Minibinder variants against an AbiEi antitoxin

The target is an AbiEi antitoxin, a transcriptional regulator of a type IV toxin-antitoxin system from Spirochaetota, possibly represented here by one domain: MLKTRDYVMYELRSYASPKSKLTQMIKKGEIIQIVRTVYADSLSDPKLAAASMIHSPCYISFETALAYHQMIPERVFEVKSAGFQLKKEKRFDTPFGRYSFLYIPEAVFPWAVEPAIEQGHGFRLATKEKALLDTLYKIRSVTSRNALQALLFDDLRLEEETIMQMDWHVIQSLVPLYRSTTLKTLVRWRDAQ

The starting design is a 63-residue minibinder: SYRRRIARKAREIARKYAEIYLRIARLLRGMPPGERRQYLREAAETLGEMALLEIEDYFRQFQ

The two are predicted to dock like this:
């Protein structure tokens, strides 16, 4: 079970020194400290749901969301999230692996994000469309349709059928809010198919 | 009491998402009014859901 520090202190409230008891429990491996404010009972506790406890607001996106949607192979050593009003990447090295929180334009933050559940813990997840847009947004500027096609199918190794079956109305409505040359090129590439 | 702490936490979470909504509304002021209204309606629904899920996750720990 994932626990906030507030809850851990509540559970330990009957001890003479809850802070000393917590330190002892960590030392004995009875509880795992993920970050200063977040704890887990086991390394098998939900990794994706922990992201929003580490930093809020956020949603799971980028390669992590692409893997969740089975668009790329699973990745187990880094959890990537989009944040709100981030000026630079936030990074946390934890017993669960690395958590990264990346900048996206503020205006796109609430769109195409869905609720998900991991071992009874709720978290927020980019849709297939949003995960693709967020991922391409972070990649270097791409201005030609041929270069974009190579990025999608050679570099990212996405499947053409998967990309063509996406909700392109959602993509087209979101792309202007990113103000990204690469994403404008994505729409131009799609229009030429 | 913990009930009072939980209520304060719920208000704190709700305020956070309300501030996000207001920030997005300011960023979209240049958008055509009909399009802006639809974007803001959808944003309010999504941000409201995110707030409720975060509040529910916090309360679940104490139950």
């Amino acid at each position: 079970m994932l626990k906030t520090r507030d809850y851990v202190m509540y559970e330990l409230r009957s001890y003479a020194s809850p802070k000393s008891k917590l330190t002892q429990m960590i030392k004995k491996g009875e509880i795992i400290q993920i970050v200063r404010t977040v704890y887990a009972d086991s390394l098998s506790d939900p990794k994706l749901a922990a992201a929003s406890m580490i930093h809020s607001p956020c949603y799971i996106s980028f390669e992590t969301a692409l893997a969740y949607h089975q668009m790329i192979p699973e990745r187990v050593f880094e959890v990537k999230s989009a944040g709100f009003q981030l000026k630079k990447e936030k990074r946390f090295d934890t017993p669960f692996g690395r958590y990264s929180f990346l900048y996206i334009p503020e205006a796109v933050f609430p769109w195409a994000v869905e609720p998900a559940i991991e071992q009874g813990h709720g978290f927020r997840l980019a849709t297939k469309e949003k995960a693709l847009l967020d991922t391409l947004y972070k990649i270097r500027s791409v201005t030609s349709r041929n270069a974009l096609q190579a990025l999608l199918f050679d570099d990212l190794r996405l499947e053409e059928e998967t990309i063509m079956q996406m909700d392109w109305h959602v993509i087209q409505s979101l792309v202007p809010l990113y103000r990204s040359t690469t994403l404008k090129t994505l729409v131009r590439w799609r229009d030429a198919q | 009491s913990y009930r009072r702490r939980i209520a304060r936490k719920a208000r704190e979470i709700a305020r956070k998402y309300a501030e996000i909504y207001l920030r997005i509304a300011r960023l979209l002021r240049g958008m055509p009014p009909g399009e802006r209204r639809q974007y803001l309606r959808e944003a309010a629904e999504t941000l409201g859901e995110m707030a409720l899920l975060e509040i529910e996750d916090y309360f679940r720990q104490f139950q």

Two binder helices cover a site that includes the target's nonpolar P57, F84, F109, P110 and W111, along with its charged E106 and R124. The binder's ends meet target T4, Y7 and Y10. All structures and binding outcomes here are computational estimates, and none has been measured.

The first candidate, Y39R + D57Q + Q61P, is expected to reduce affinity greatly relative to the start. Originally, binder Y39 lies against target W111 and L177, Q61 hydrogen-bonds to target T4 and Y7, and D57 only grazes target G122. The variant cannot be placed reliably, so its contacts are unknown, and the start remains the best design so far.

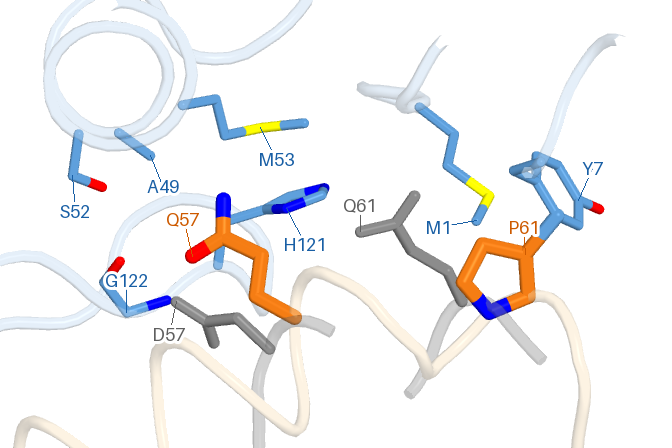
Q61P and D57Q near target M1, Y7 and G122, with old side chains gray, new ones orange and target residues blue. Dashes in these pictures mark polar contacts in a single prediction; the text follows the consensus of the predictions, so the two can differ.

A43F + R60N + Q61W gives a predicted loss. F43 keeps alanine's contact with target P110, but N60 drops the hydrogen bond to the target's G120 backbone. W61 rests on target D6 and Y7 without glutamine's hydrogen bonds. Losing these polar links may explain the result, though the bulk added at 43 could also contribute.

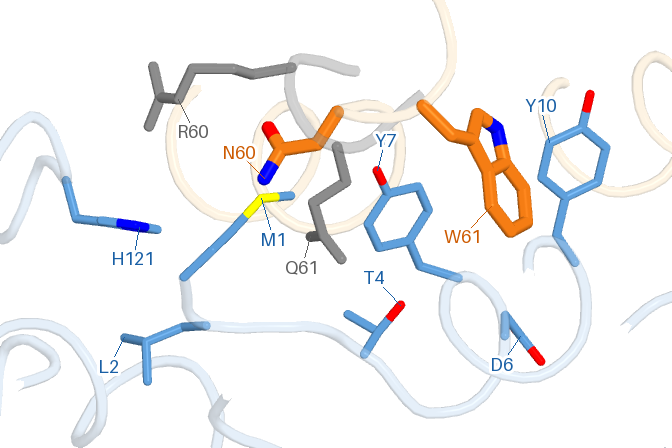
Q61W and R60N beside target T4, D6, Y7 and H121.

For R23E + E49R + M50E, the predicted loss is large. Binder R23 normally forms a salt bridge with target E106, while M50 sits against target F109 and R124, and E49 skims that arginine. No dependable complex emerges. Charge repulsion at 23 and a carboxylate in place of nonpolar packing at 50 are both plausible causes.

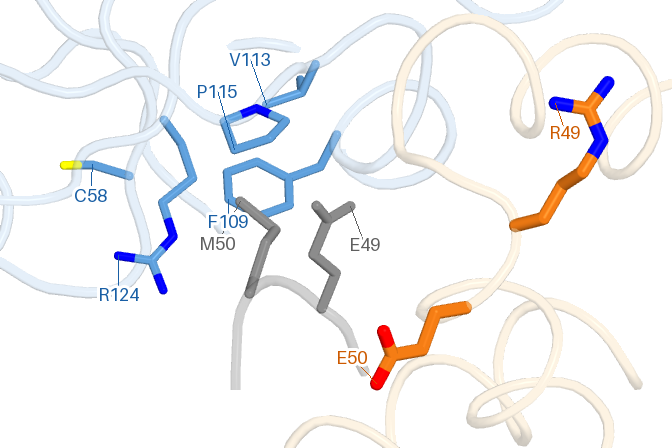
M50E and E49R overlaid on the earlier pose, near target F109, V113 and R124.

Y39R alone is expected to reduce affinity sharply. It removes a ring that packs against target W111 and L177 and hydrogen-bonds to the target's S173 backbone. Arginine seems a poor substitute in this sequence, but with no trustworthy placement, contacts cannot say why.

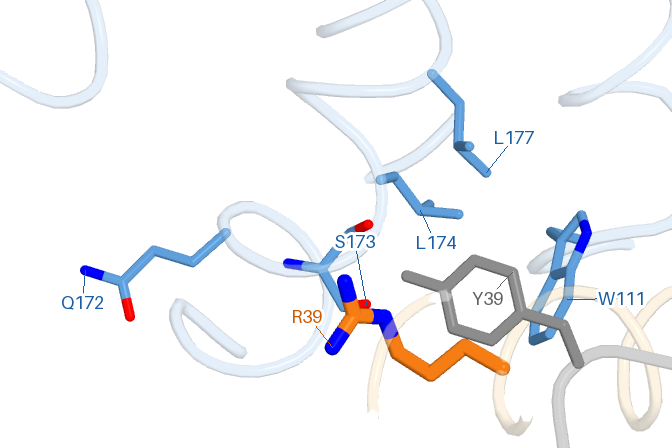
Y39R superimposed on the earlier pose, with target W111, S173 and L177.

Y39L leaves predicted affinity about the same. Leucine still meets target W111 but gives up the target's L177 and S173, while binder E49 settles against target R124. This suggests that neither the aromatic ring nor its hydrogen bond is essential.

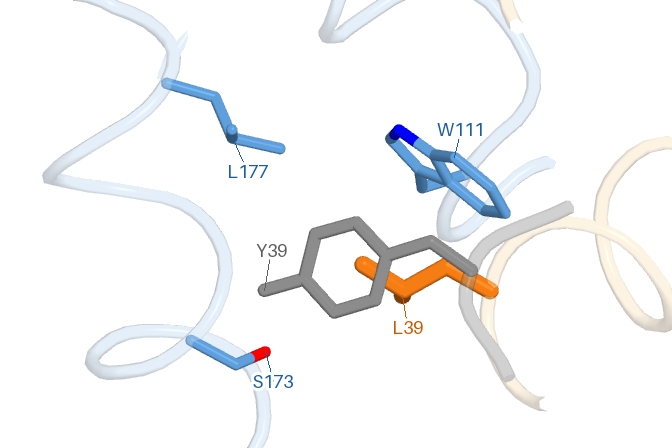
Y39L next to target W111, S173 and L177.

L53A is also neutral in the prediction. Leucine leans on target R124, which the shorter alanine hardly reaches, so that packing apparently adds little.

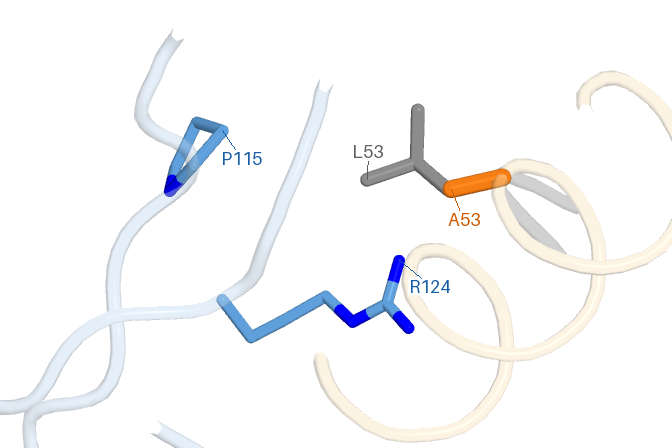
L53A with target P115 and R124.

R23L + L27N + M31F is expected to reduce affinity. L23 retains contact with target F84 but loses the salt bridge to target E106. Position 27 shifts from target E106 to A107, and F31, in the binder's loop, makes fuller contact with target L177. Letting go of the target's glutamate is a likely cost, although the changes are not separated.

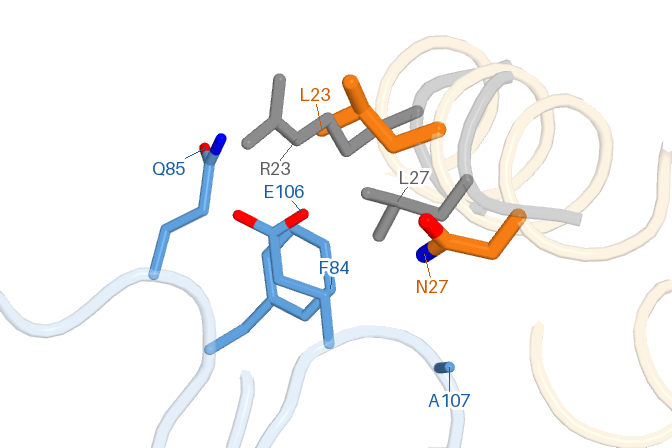
R23L and L27N near target F84, E106 and A107.

M50D brings a large predicted loss. Methionine reaches from the second helix to target F109 and R124, whereas the variant's position on the target is uncertain. Aspartate might seem a partner for the arginine, but it is probably too short and polar to replace methionine against the phenylalanine ring.

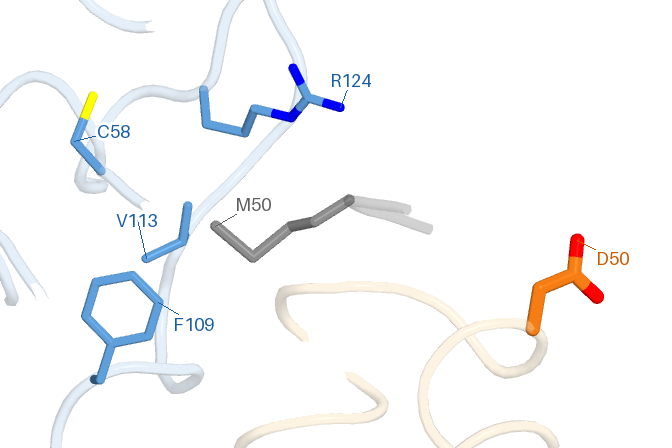
M50D laid over the earlier pose, among target C58, F109, V113 and R124.

With Y2F + R11A + A51S, predicted affinity holds steady. F2 lies on target Y10 as tyrosine does, suggesting the hydroxyl is dispensable. Binder positions 11 and 51 have no lasting target contact before or after. Binder Q61 picks up target M1 and K3 without evident benefit.

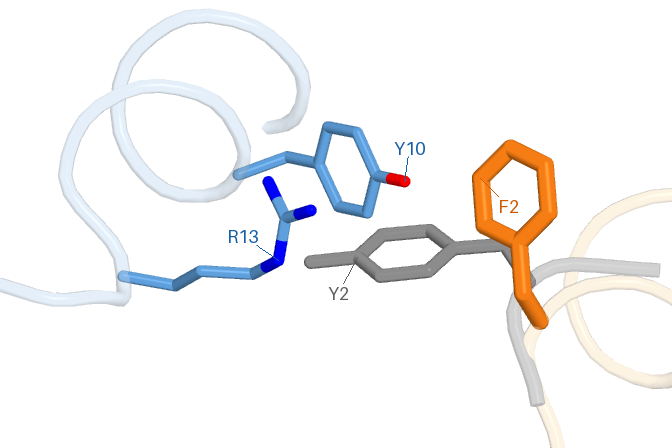
Y2F beside target Y10 and R13.

Y2R + Y39R + L53Q is expected to reduce affinity greatly. The original residues touch target Y10, the W111 patch and R124 respectively, and the new contacts cannot be modelled reliably. Y39R alone does similar damage to the start, so this says little about the other two changes.

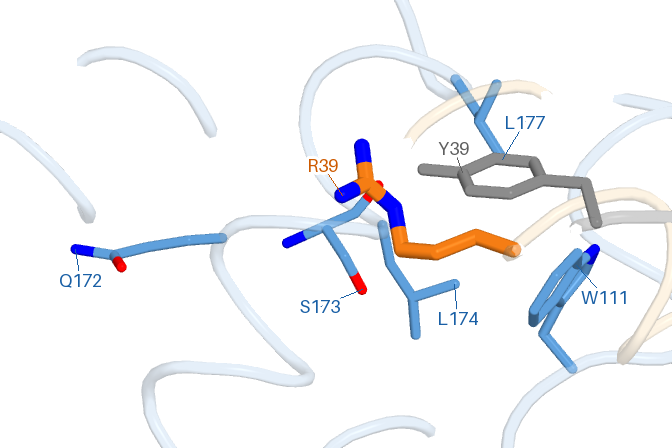
Y39R mapped onto the earlier pose, near target W111, S173 and L177.

K16N + Q38S + E42M makes little predicted difference. N16 loses the hydrogen bond to target S56, M42 keeps the packing against target W111, and position 38 stays off the interface. Either that bond matters little, or new contacts offset it: binder M50 reaches target Y59, and Q61 reaches target M1 and K3.

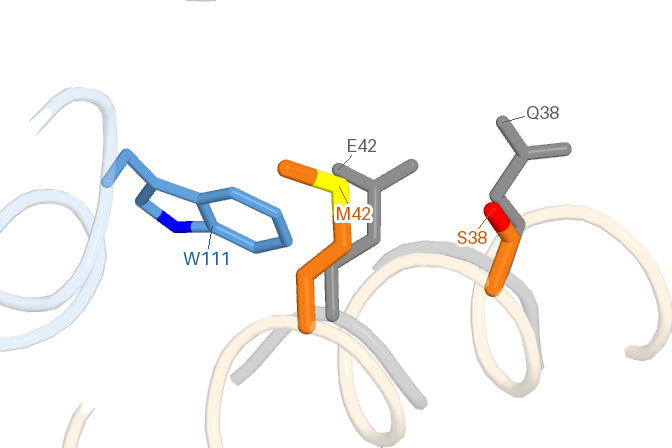
E42M and Q38S with target W111.

E49I yields neither a predicted gain nor a loss. Both side chains only brush target R124, so the nonpolar replacement appears to find nothing useful to cover. The start is still the best design so far.

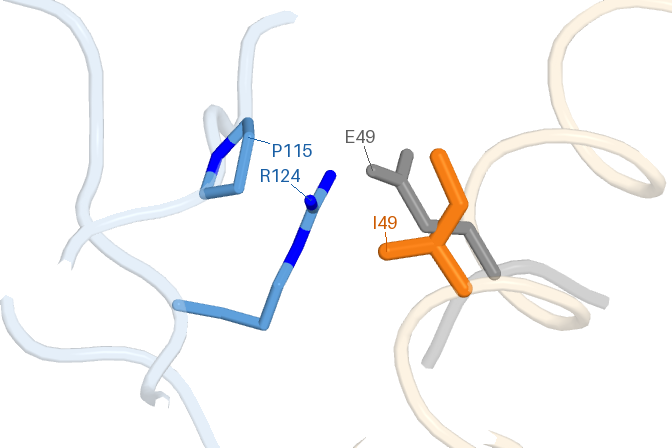
E49I near target P115 and R124.

Y2K is expected to enhance affinity, and it becomes the best design so far. Lysine, at the beginning of the first helix, lies against target Y10 just as tyrosine does, and binder Q61 adds contact with target K3. That addition also appears in neutral candidates, so the contacts leave the gain unexplained.

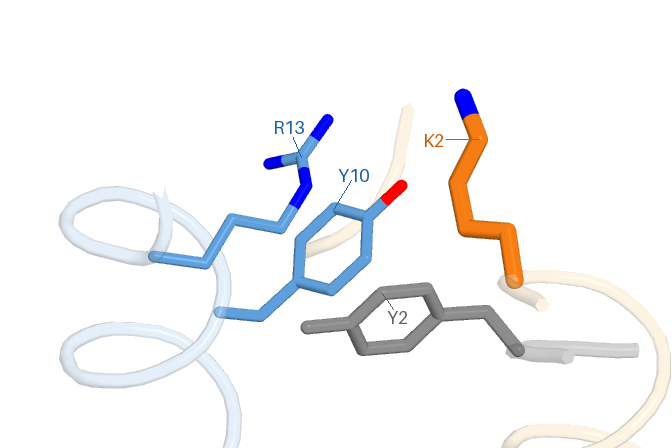
Y2K alongside target Y10 and R13.

Adding Y39R to the Y2K design produces a large predicted loss. Tyrosine here rests on target W111 and L177, and the arginine variant again has no credible bound arrangement. Binder K2 alone evidently does not make the swap tolerable.

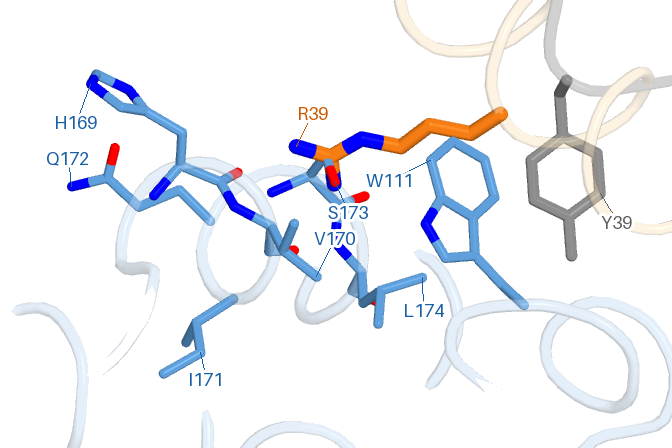
Y39R overlaid on the earlier pose, beside target W111, S173 and L174.

L53Q gives a predicted gain and is carried forward with Y2K. Where leucine simply touches target R124, glutamine hydrogen-bonds to it and lies along G122 and F123 of the same target strand. Binder Y58 also gains a hydrogen bond to target D6. Since alanine at 53 is neutral in the starting design, the benefit probably comes from glutamine's reach and amide group rather than from removing leucine.

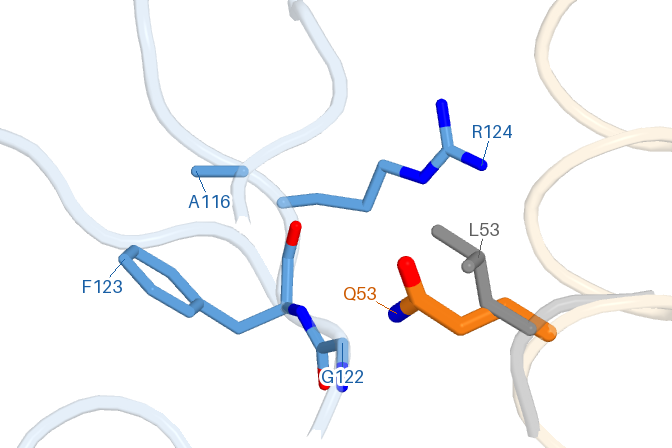
L53Q with target G122, F123 and R124.

M31L + Y39R + Q61P leaves predicted affinity level with the best design so far and is not kept. L31 loses a marginal contact with target L177. R39 also leaves that leucine but preserves the packing on target W111 and the bond to the target's S173 backbone. P61 trades its hydrogen bonds for packing against target M1, K3 and Y7. Elsewhere, binder Y58 meets target T4, and binder E49 loses a backbone bond to target R124. The effect of arginine at 39 thus appears to depend on the surrounding sequence.

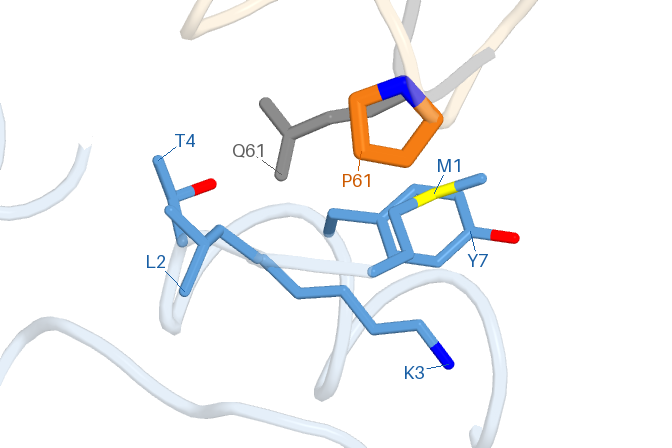
Q61P among target M1, K3, T4 and Y7.

Q38R + Y39R + D57A is expected to enhance affinity, and all three changes are kept. R39 gives up target L177, holds the target's W111 and S173, and adds a backbone hydrogen bond with that tryptophan. Binder L28 now packs against target W111, and binder E42 hydrogen-bonds to it. Neither R38 nor A57 touches the target consistently. Closer engagement of the tryptophan may underlie the gain, but no single change can take the credit.

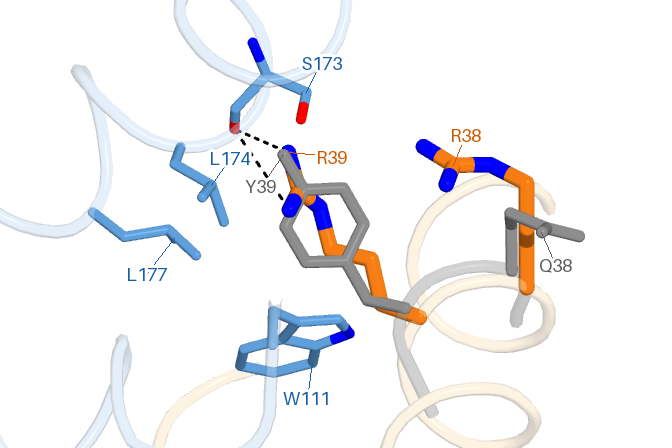
Y39R and Q38R near target W111, S173 and L177.

R23H has no appreciable effect on predicted affinity and is not adopted. Histidine keeps the packing against target F84 and E106 while exchanging the salt bridge for a hydrogen bond to target Q85. One polar link may compensate for the other.

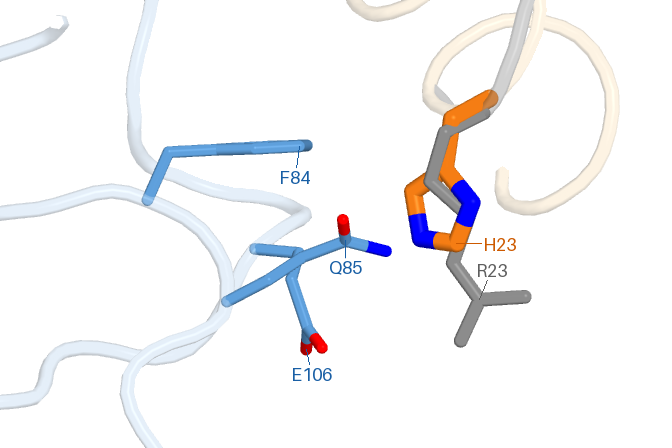
R23H beside target F84, Q85 and E106.

The best design overall carries Y2K + Q38R + Y39R + L53Q + D57A, with a confidently modelled interface and a large predicted gain over the start: SKRRRIARKAREIARKYAEIYLRIARLLRGMPPGERRRRLREAAETLGEMALQEIEAYFRQFQ

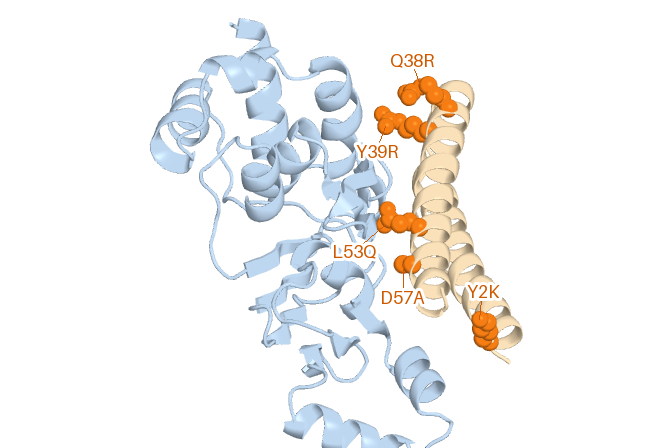
The whole final complex, with the target pale blue, the binder pale orange and side chains that differ from the start as orange spheres.

The predictions favor a binder with a nonpolar center. Binder Y17, I20 and I24 cover target P57 and F84, while L28, A43, L47 and M50 cover the target's F109 to W111 stretch. Of these, M50 is the most directly tested and appears to need a long, nonpolar side chain. Around the center, the favored residues are polar: glutamine at 53 for target R124, lysine at 2 beside target Y10, and arginine or histidine at 23 to bond with target E106 or Q85. Binder R60 and Q61 supply hydrogen bonds near the C-terminus, although proline at 61 is tolerated in one combination.

At binder position 39, every tolerated side chain packs against target W111. Tyrosine and leucine both serve in the starting design. Arginine fares well only with K2, Q53 and further changes present, and otherwise comes with large predicted losses. The predictions also argue against acidic residues at 50 and, less certainly because the changes come in groups, against removing the polar link at 23 or the hydrogen bonds at 60 and 61 together.